How does a small binder grip a surface that mixes exposed hydrophobic side chains with positive charges? This site, on an archaeal CARDB domain-containing protein, offers strands and loops in which tyrosine, cysteine, isoleucine and proline lie alongside lysine and arginines. The binder is a nanobody. All structures and outcomes here are computed predictions, with no laboratory measurement of affinity behind them.

Target sequence: MHTAYQGGISIASQELSTELIHINAQLTHVRGRIRLDGQIYNNGKHPIEKIKIAACYNRADISSIGPSGDTLHYLLPGQTYEVSIWLEPRASAENIIIGLKVRAKSNGDSIRNTVYLEPFDLKIKGRPYQNDRRYLGL

Starting nanobody: DVQLQESGGGLVQAGGSLRLSCAASGSLDDMDDVGWWRQAPGKEREFVARIDSDGEIQLADSVKGRFTISIDSAENTLALQMNRLKPEDTAVYYCFAQDDEIYWGQGTQVTVSS

The predicted pose of the binder on its target:
């Protein structure tokens, strides 16, 4: 059963954990658009600073991205920062791979991680919201 | 805009070796990640190996101990040495590179016969 009441259908997810940072990334398909959600957790003992977060994608798959409020100066140990980035997929894209790129510093150490989500397809006829309307008749 | 071109694919018997190469139009040393993914018929594309900008290597569990990934900075090429090949390694192998974008090659076919 697929439900769109929370804003879409889950497509892919991935996580990465190091001694400094834990990253969760999830893709959701919402009415022909894709939302990339990231959660950044400070897994270390020092503040994480100068945090830069971006979506990485192939331009054959994604035509544009929406604005993001992902500037954060400071994340204390044990805190979580959340970001959402909207992506405009091209109608016929297949085997799409999206990355969540995280760059930051903690106590002089560089954080340089990219998390690649599971590959997925978006097909012109097969937009999940439209294909799943009989399931959404809940 | 970086263009990638794979070569070195082909037909090989199980237990054999192949070396794939990927030529790039932009500097591979300037990338955050470079590596290889593969796609077998009827399956989704699957991660194989990568090298990050710090030179750290990650291999998929299914290829550890059999595959080696390397960059030749002078030739600006990425290589995948595949040893002890199995029929399960049959796939199209794609070179990738990532900076603020992800770049894909066109793929090269590797077929491992039993």
């Amino acid at each position: 059963m697929h439900t769109a009441y929370q804003g879409g259908i889950s497509i892919a997810s991935q996580e990465l954990s190091t001694e400094l940072i834990h990253i969760n990334a999830q893709l959701t398909h919402v009415r022909g658009r894709i939302r990339l959600d990231g959660q950044i957790y400070n897994n270390g003992k020092h503040p994480i600073e100068k945090i830069k977060i971006a979506a990485c994608y192939n331009r054959a798959d994604i035509s544009s991205i929406g604005p993001s409020g992902d500037t954060l100066h400071y994340l204390l140990p044990g805190q979580t920062y959340e970001v959402s980035i909207w992506l405009e997929p091209r109608a016929s894209a297949e085997n799409i791979i999206i990355g969540l790129k995280v760059r930051a510093k903690s106590n002089g150490d560089s954080i340089r991680n990219t998390v690649y989500l599971e590959p997925f397809d978006l097909k012109i006829k097969g937009r999940p919201y439209q294909n799943d309307r009989r399931y959404l008749g809940l | 805009d970086v263009q990638l071109q794979e070569s070195g694919g082909g037909l090989v018997q199980a237990g054999g070796s192949l070396r794939l190469s990927c030529a790039a139009s932009g500097s591979l040393d300037d990338m955050d990640d470079v590596g290889w993914w593969r796609q077998a018929p009827g399956k989704e594309r699957e991660f194989v190996a990568r090298i990050d900008s710090d030179g750290e290597i990650q291999l998929a569990d299914s290829v550890k101990g059999r595959f080696t990934i390397s960059i030749d900075s002078a030739e600006n090429t990425l290589a995948l040495q595949m040893n002890r090949l199995k029929p399960e390694d049959t796939a199209v192998y794609y070179c990738f590179a990532q900076d603020d974008e992800i770049y894909w090659g066109q793929g090269t076919q590797v077929t491992v016969s039993s």

Numbering runs sequentially along each chain and follows no antibody scheme. At the start, the binder's CDR3 lays F96 and Q98 against target Y116, while binder I102 pairs its backbone with that of target Y57. Framework residues W37 and W104 cover target I97, and binder D32, D100 and E101 form salt bridges. Each variant mutates the incumbent, the best nanobody so far, and is compared with it.

What does F96Q+I102F do to the starting design?

Prediction: It scores far below the start, which remains the incumbent. Both original CDR3 side chains rest on target Y116, and binder I102 also touches target C56, Y57 and I97. The variant cannot be placed reliably, so its contacts are unknown. Polarity at 96, bulk at 102 or both may disrupt this packing.

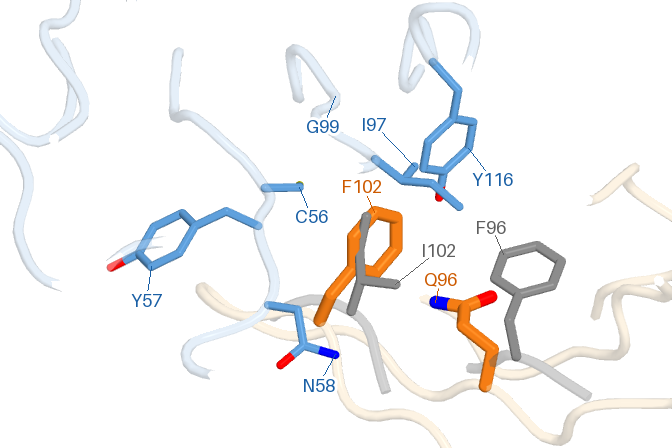
I102F and F96Q are shown near target C56, Y57, I97 and Y116, with old side chains gray, new ones orange and target residues blue. Only one of the repeated predictions is pictured each time, with dashes for its possible hydrogen bonds; only those that persist from model to model count as bonds in the text.

How does S53Q+E101H fare?

Prediction: The pair is expected to help and becomes the incumbent. In CDR2, Q53 packs against target R112, where serine made a hydrogen bond. In CDR3, H101 gives up glutamate's salt bridge to target R59 but packs and hydrogen-bonds with both target Y57 and R59. Binder D1 picks up a salt bridge to that arginine, and binder I102 gains packing with target N58. The broader contact may explain the gain, though neither mutation is tested alone.

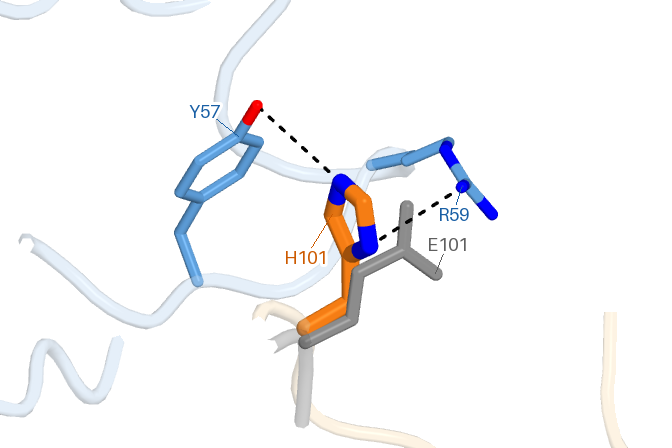
E101H is shown beside target Y57 and R59.

What happens with I57T+D99T?

Prediction: The variant scores about level with the incumbent and is not kept. Binder position 57, in CDR2, has no lasting target contact either way, and position 99, in CDR3, only grazes target C56 and K101 with either side chain. Binder Q53, H101 and I102 shed some contact at no evident net cost.

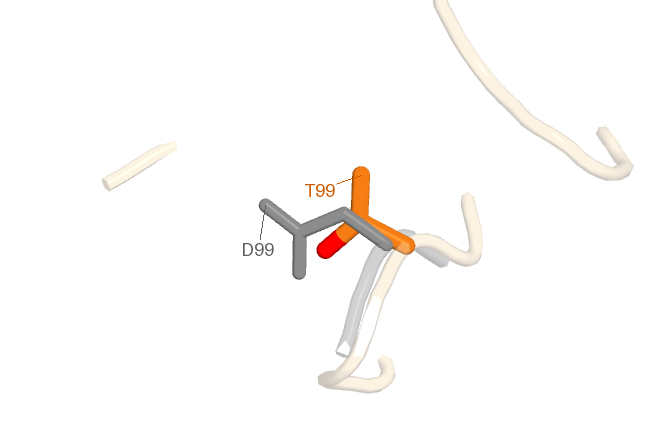
D99T is shown with no target residue near enough to draw.

How does D32W+F96T compare?

Prediction: It is expected to hurt badly, and the incumbent stands. Binder D32, in CDR1, forms salt bridges with target K101 and R103, which tryptophan cannot do, while threonine removes the ring that lies against target Y116. No dependable pose emerges, and either loss could be responsible.

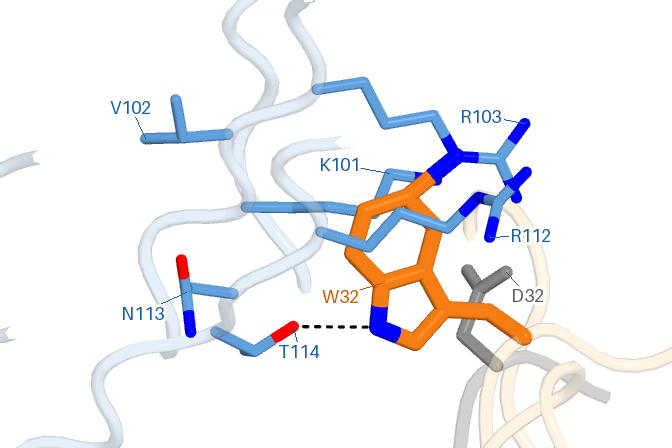
D32W is shown among target K101, R103, R112 and T114.

What follows from D33N+I57T?

Prediction: This variant scores above the incumbent and replaces it. In CDR1, N33 keeps the hydrogen bond to target Y116 but loses aspartate's packing there, and binder T57 makes no steady contact. Binder H101 also loses its hydrogen bond to target Y57, and I102 its packing with target Y116, so the contacts do not explain the gain. The earlier neutral pair containing I57T hints that the amide at 33 matters more.

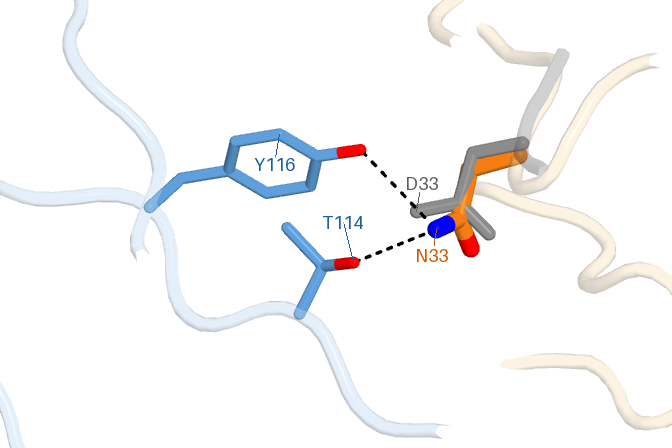
D33N appears next to target T114 and Y116.

Where does D32F+N33D land?

Prediction: It scores below the incumbent and is dropped. Binder F32 spreads over target K101, R103, R112, N113 and T114 but forms no salt bridges, while the restored D33 still hydrogen-bonds to target Y116. Wider packing may be a poor substitute for charge pairing, although the reversion at 33 could also contribute.

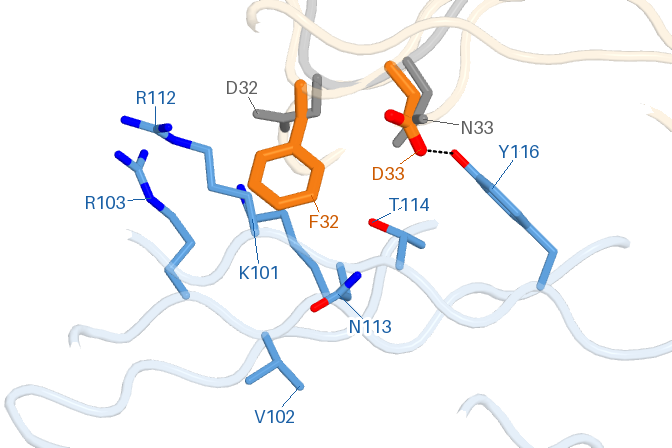
D32F and N33D are drawn with target K101, R103, R112, T114 and Y116.

What is the effect of N33V+D99T?

Prediction: The score falls far below the incumbent's, so neither mutation is kept. Valine cannot make asparagine's side-chain hydrogen bond and only brushes target Y116, while binder T99 stays marginal. The nanobody shifts, and in CDR2, R50 loses its hydrogen bond to the backbone of target T114 and Q53 leaves target R112. Since D99T appeared in a neutral pair, losing the polar group at 33 is the likelier cause.

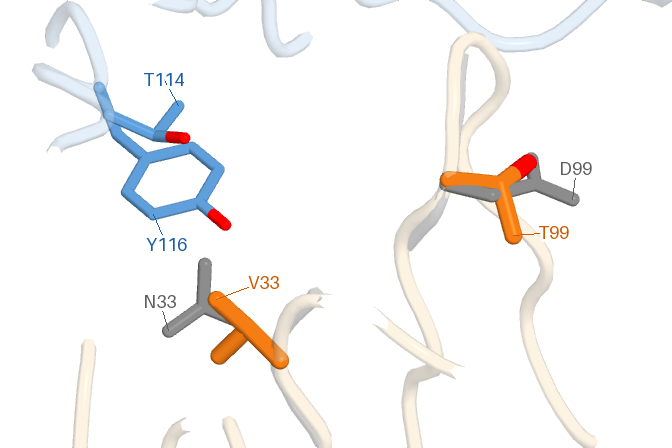
N33V and D99T are shown with target T114 and Y116.

How does the nanobody respond to D32S+I102E?

Prediction: These mutations are expected to hurt severely and are discarded. Serine removes the charge facing target K101 and R103, and glutamate puts a charge where isoleucine lies against target C56, Y57 and I97. Both are plausible costs, but the modelled complex is too uncertain to show new contacts.

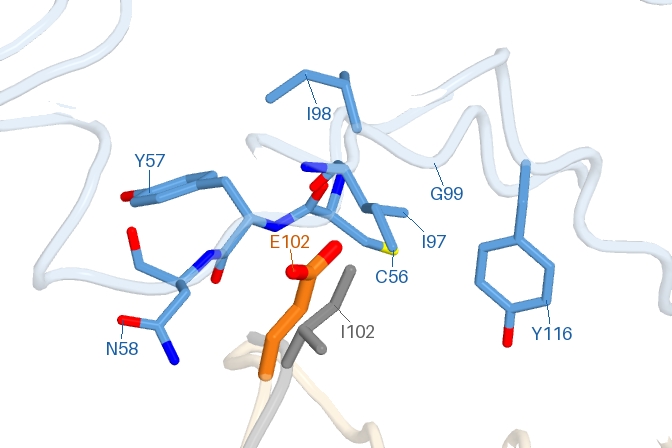
I102E, laid onto the incumbent's pose, is shown near target C56, Y57, N58 and I97.

What about D52N+Q58E?

Prediction: Scoring above the incumbent, this variant takes its place. Neither CDR2 position holds a steady target contact before or after, so any effect is probably indirect. Binder D32 adds packing against target K101 and R103, and framework R45 gains a backbone hydrogen bond with target N95. Binder N33 now bonds to target T114 instead of Y116, and Q53 lets go of target R112. Moving a negative charge within CDR2 may subtly alter how the binder sits.

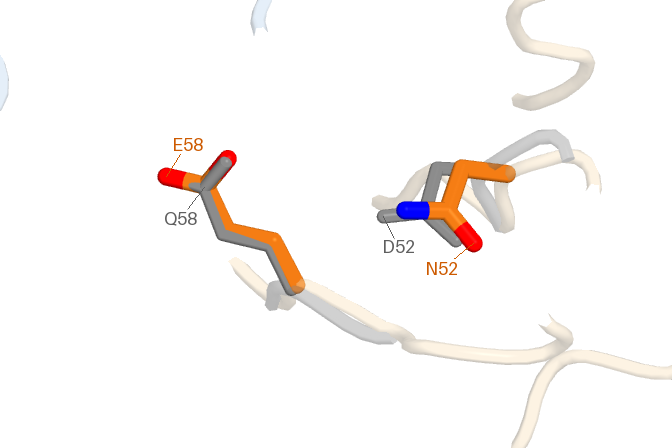
Q58E and D52N are shown with no target residue within drawing distance.

What does N33F+I102V bring?

Prediction: It scores far below the incumbent, which stays. Phenylalanine replaces the amide that bonds to target T114 with a large nonpolar ring, and valine shortens the side chain lying on target C56, Y57 and I97. With no trustworthy pose, the cost cannot be divided between the drastic change and the conservative one.

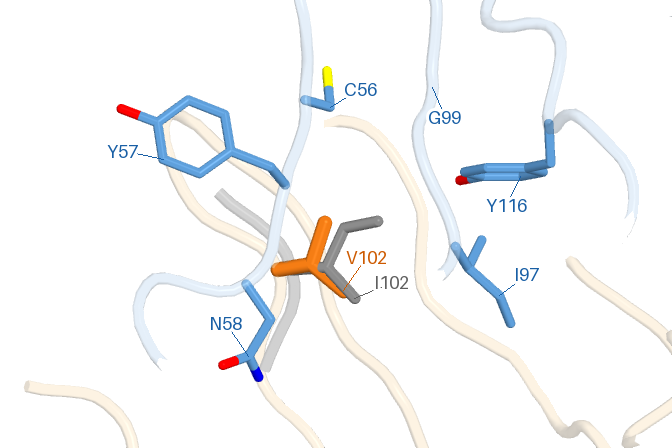
I102V, overlaid on the incumbent's pose, is shown with target C56, Y57, I97 and Y116.

How does D32L+I102L turn out?

Prediction: The pair is expected to hurt greatly and is set aside. Leucine at 32 cannot pair with the charges of target K101 and R103. At 102 it keeps isoleucine's size and hydrophobicity but moves the branch point. The binder's placement is again uncertain, and whether L102 alone would be tolerated remains open.

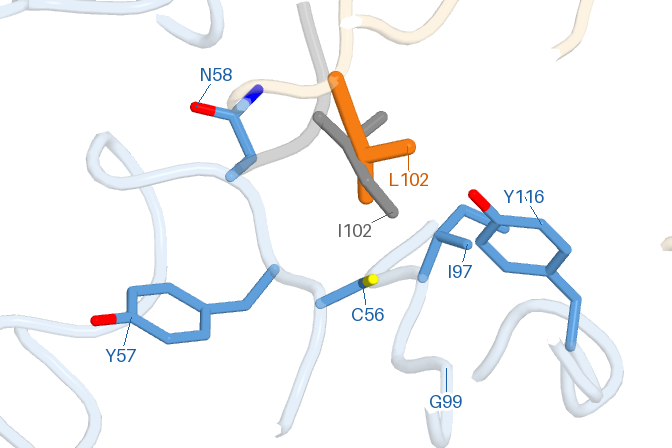
I102L is drawn beside target C56, Y57, I97 and Y116.

What comes of R50H+I102Y?

Prediction: The incumbent holds, with this variant scoring far below it. Binder H50 stays against target Y116 and hydrogen-bonds to it, abandoning arginine's bond to the target T114 backbone. Binder Y102 keeps the backbone pairing with target Y57, packs more widely and bonds to the backbones of target C56 and G99. Other contacts appear too, but framework W37, R45 and W104 lose contacts with target P119, N95 and N58, respectively. The larger ring may be accommodated at the framework's expense, though R50H could matter as much.

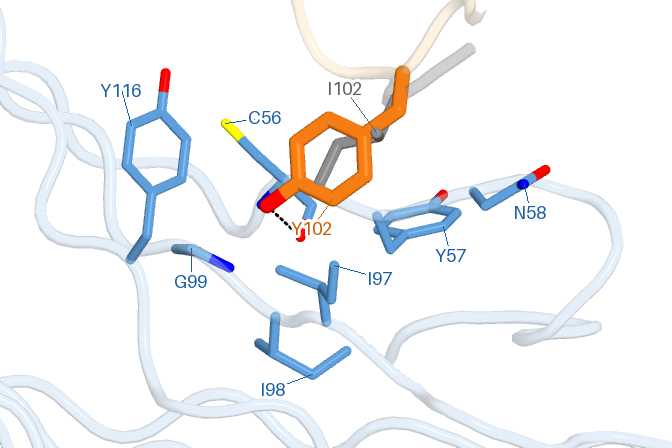
I102Y is shown among target C56, Y57, N58, I97, G99 and Y116.

What if N33D+H101E restores two starting residues?

Prediction: The reversion scores far below the incumbent and is not adopted. Binder D33 turns from target T114 back to Y116. Binder E101 regains its salt bridge with target R59 but loses histidine's hold on target Y57. Binder D1 loses its own bridge to that arginine, and D32 its packing with target K101. The restored bridge may therefore only displace an existing one.

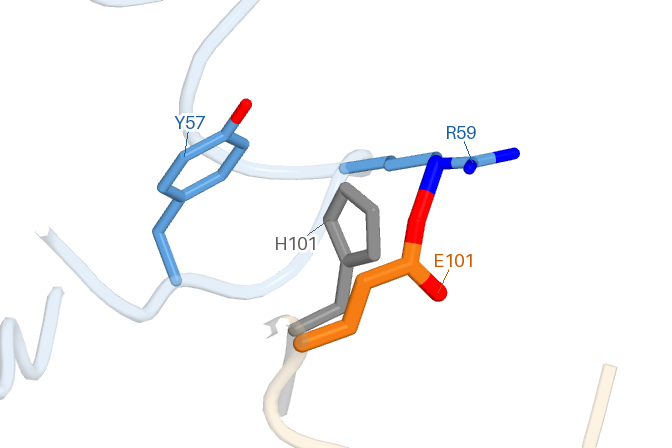
H101E appears with target Y57 and R59.

Where does D54A+F96L stand?

Prediction: It scores below the incumbent and is not carried forward. In CDR2, alanine gives up the salt bridge from binder D54 to target R112 and makes no lasting contact of its own. Binder L96 only skims target Y116, against which phenylalanine packs. Binder D32 picks up a bridge to target R112 but stops packing against target R103, and binder W104 slips off target N58. The missing charge, the missing ring or both could account for the decline.

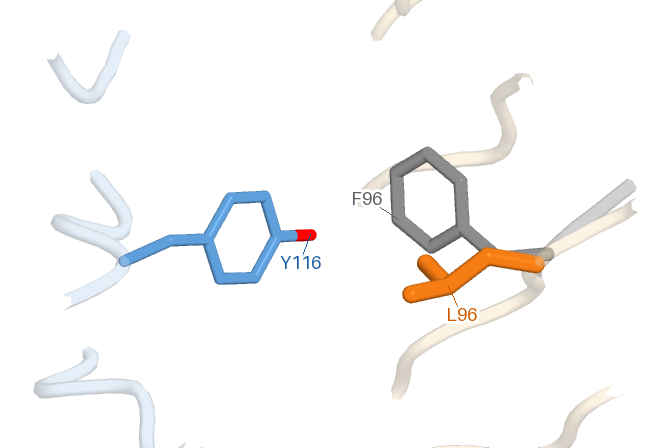
F96L is drawn next to target Y116.

What does D32Q+R50K change?

Prediction: A large loss is expected, so the incumbent remains. Binder Q32 still packs against target K101 and hydrogen-bonds to target T114, but the neutral amide forms no salt bridge with target K101 or R103. Binder K50 keeps arginine's charge, yet loses the bond to the target T114 backbone and scarcely reaches target Y116. The nanobody moves, with binder N33 gaining a hydrogen bond to target Y116 and binder H101 losing one to target Y57. Polarity alone may not suffice at 32, or charge alone at 50, but the pair cannot separate these explanations.

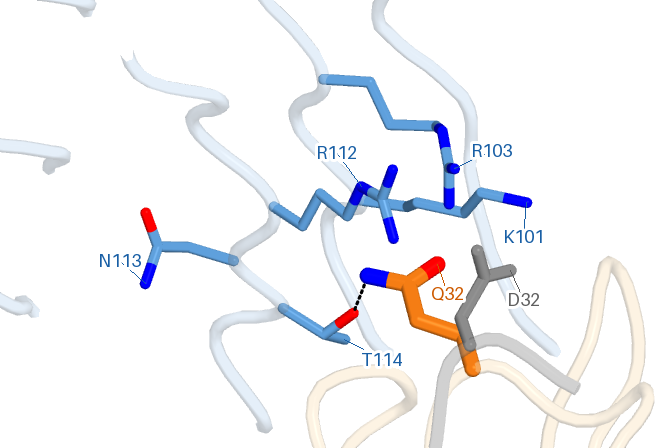
D32Q is shown with target K101, R103, R112 and T114.

How does N33D+H101Q do?

Prediction: It is expected to hurt, leaving the incumbent in place. Binder D33 again turns from target T114 to Y116, while Q101 packs and hydrogen-bonds with target R59 but lacks histidine's contact with target Y57. Binder D32 and R45 also lose contacts with target K101 and N95, respectively. This variant differs from N33D+H101E only at binder position 101 and loses less, so glutamine is preferred to glutamate in this background, even beside an arginine.

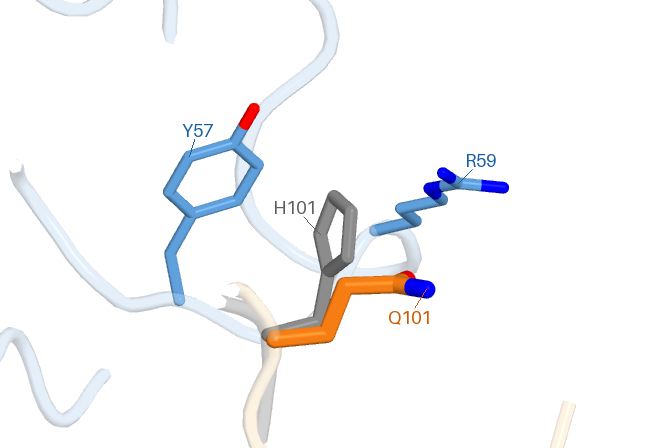
H101Q is shown beside target Y57 and R59.

What results from R50S+F96V?

Prediction: The variant scores far below the incumbent and is dropped. Binder R50 and F96 both lie against target Y116, and the arginine also bonds to the target T114 backbone. Serine and valine are much shorter and may leave that tyrosine poorly covered, though the modelled pose is too unreliable to confirm it.

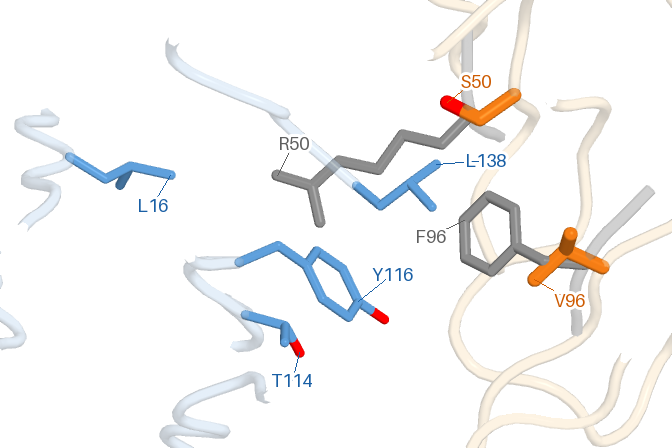
R50S and F96V are drawn with target L16, T114, Y116 and L138.

Which nanobody comes out best overall?

Prediction: It is the one that accumulates S53Q+E101H, D33N+I57T and D52N+Q58E. It scores far above the starting design, and its interface is modelled with confidence.

Final nanobody: DVQLQESGGGLVQAGGSLRLSCAASGSLDDMDNVGWWRQAPGKEREFVARINQDGETELADSVKGRFTISIDSAENTLALQMNRLKPEDTAVYYCFAQDDHIYWGQGTQVTVSS

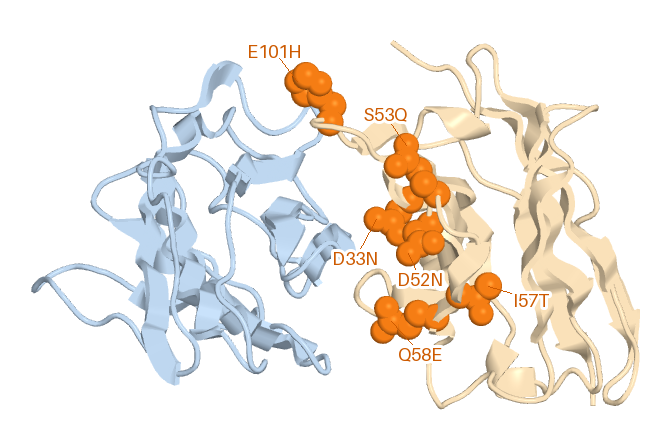
The whole final complex is shown with the target pale blue, the binder pale orange and the side chains that differ from the start as orange spheres.

What does this target want from a binder?

The predictions favor a hydrophobic center with polar and acidic groups around it. Binder F96 lies against target Y116, and binder I102 covers target C56, Y57 and I97 while pairing backbones with Y57. Every variant that replaces the ring at 96 or the isoleucine at 102 scores lower, although each carries a second mutation that may share the blame. Binder W37, Q98 and W104 complete this center and are never varied.

Around it, the predictions favor aspartate at binder position 32, facing target K101 and R103, and arginine at 50, reaching target T114 and Y116. Binder D54, D100 and D1 meet target R112, K101 and R59, with less evidence about their importance. Acid is not preferred everywhere: the best design has a small neutral amide at 33 and a histidine at 101 that engages both target Y57 and R59. CDR2 positions 52 and 58 suggest that residues without steady target contact are also worth varying.

The changes predicted to be risky are removing the charge at binder position 32, placing a hydrophobic residue at 33, shortening 50 or 96, reshaping 102, and returning to acids at 33 and 101. Neither wider packing nor a new salt bridge is enough reason to expect tighter binding when contacts elsewhere are lost.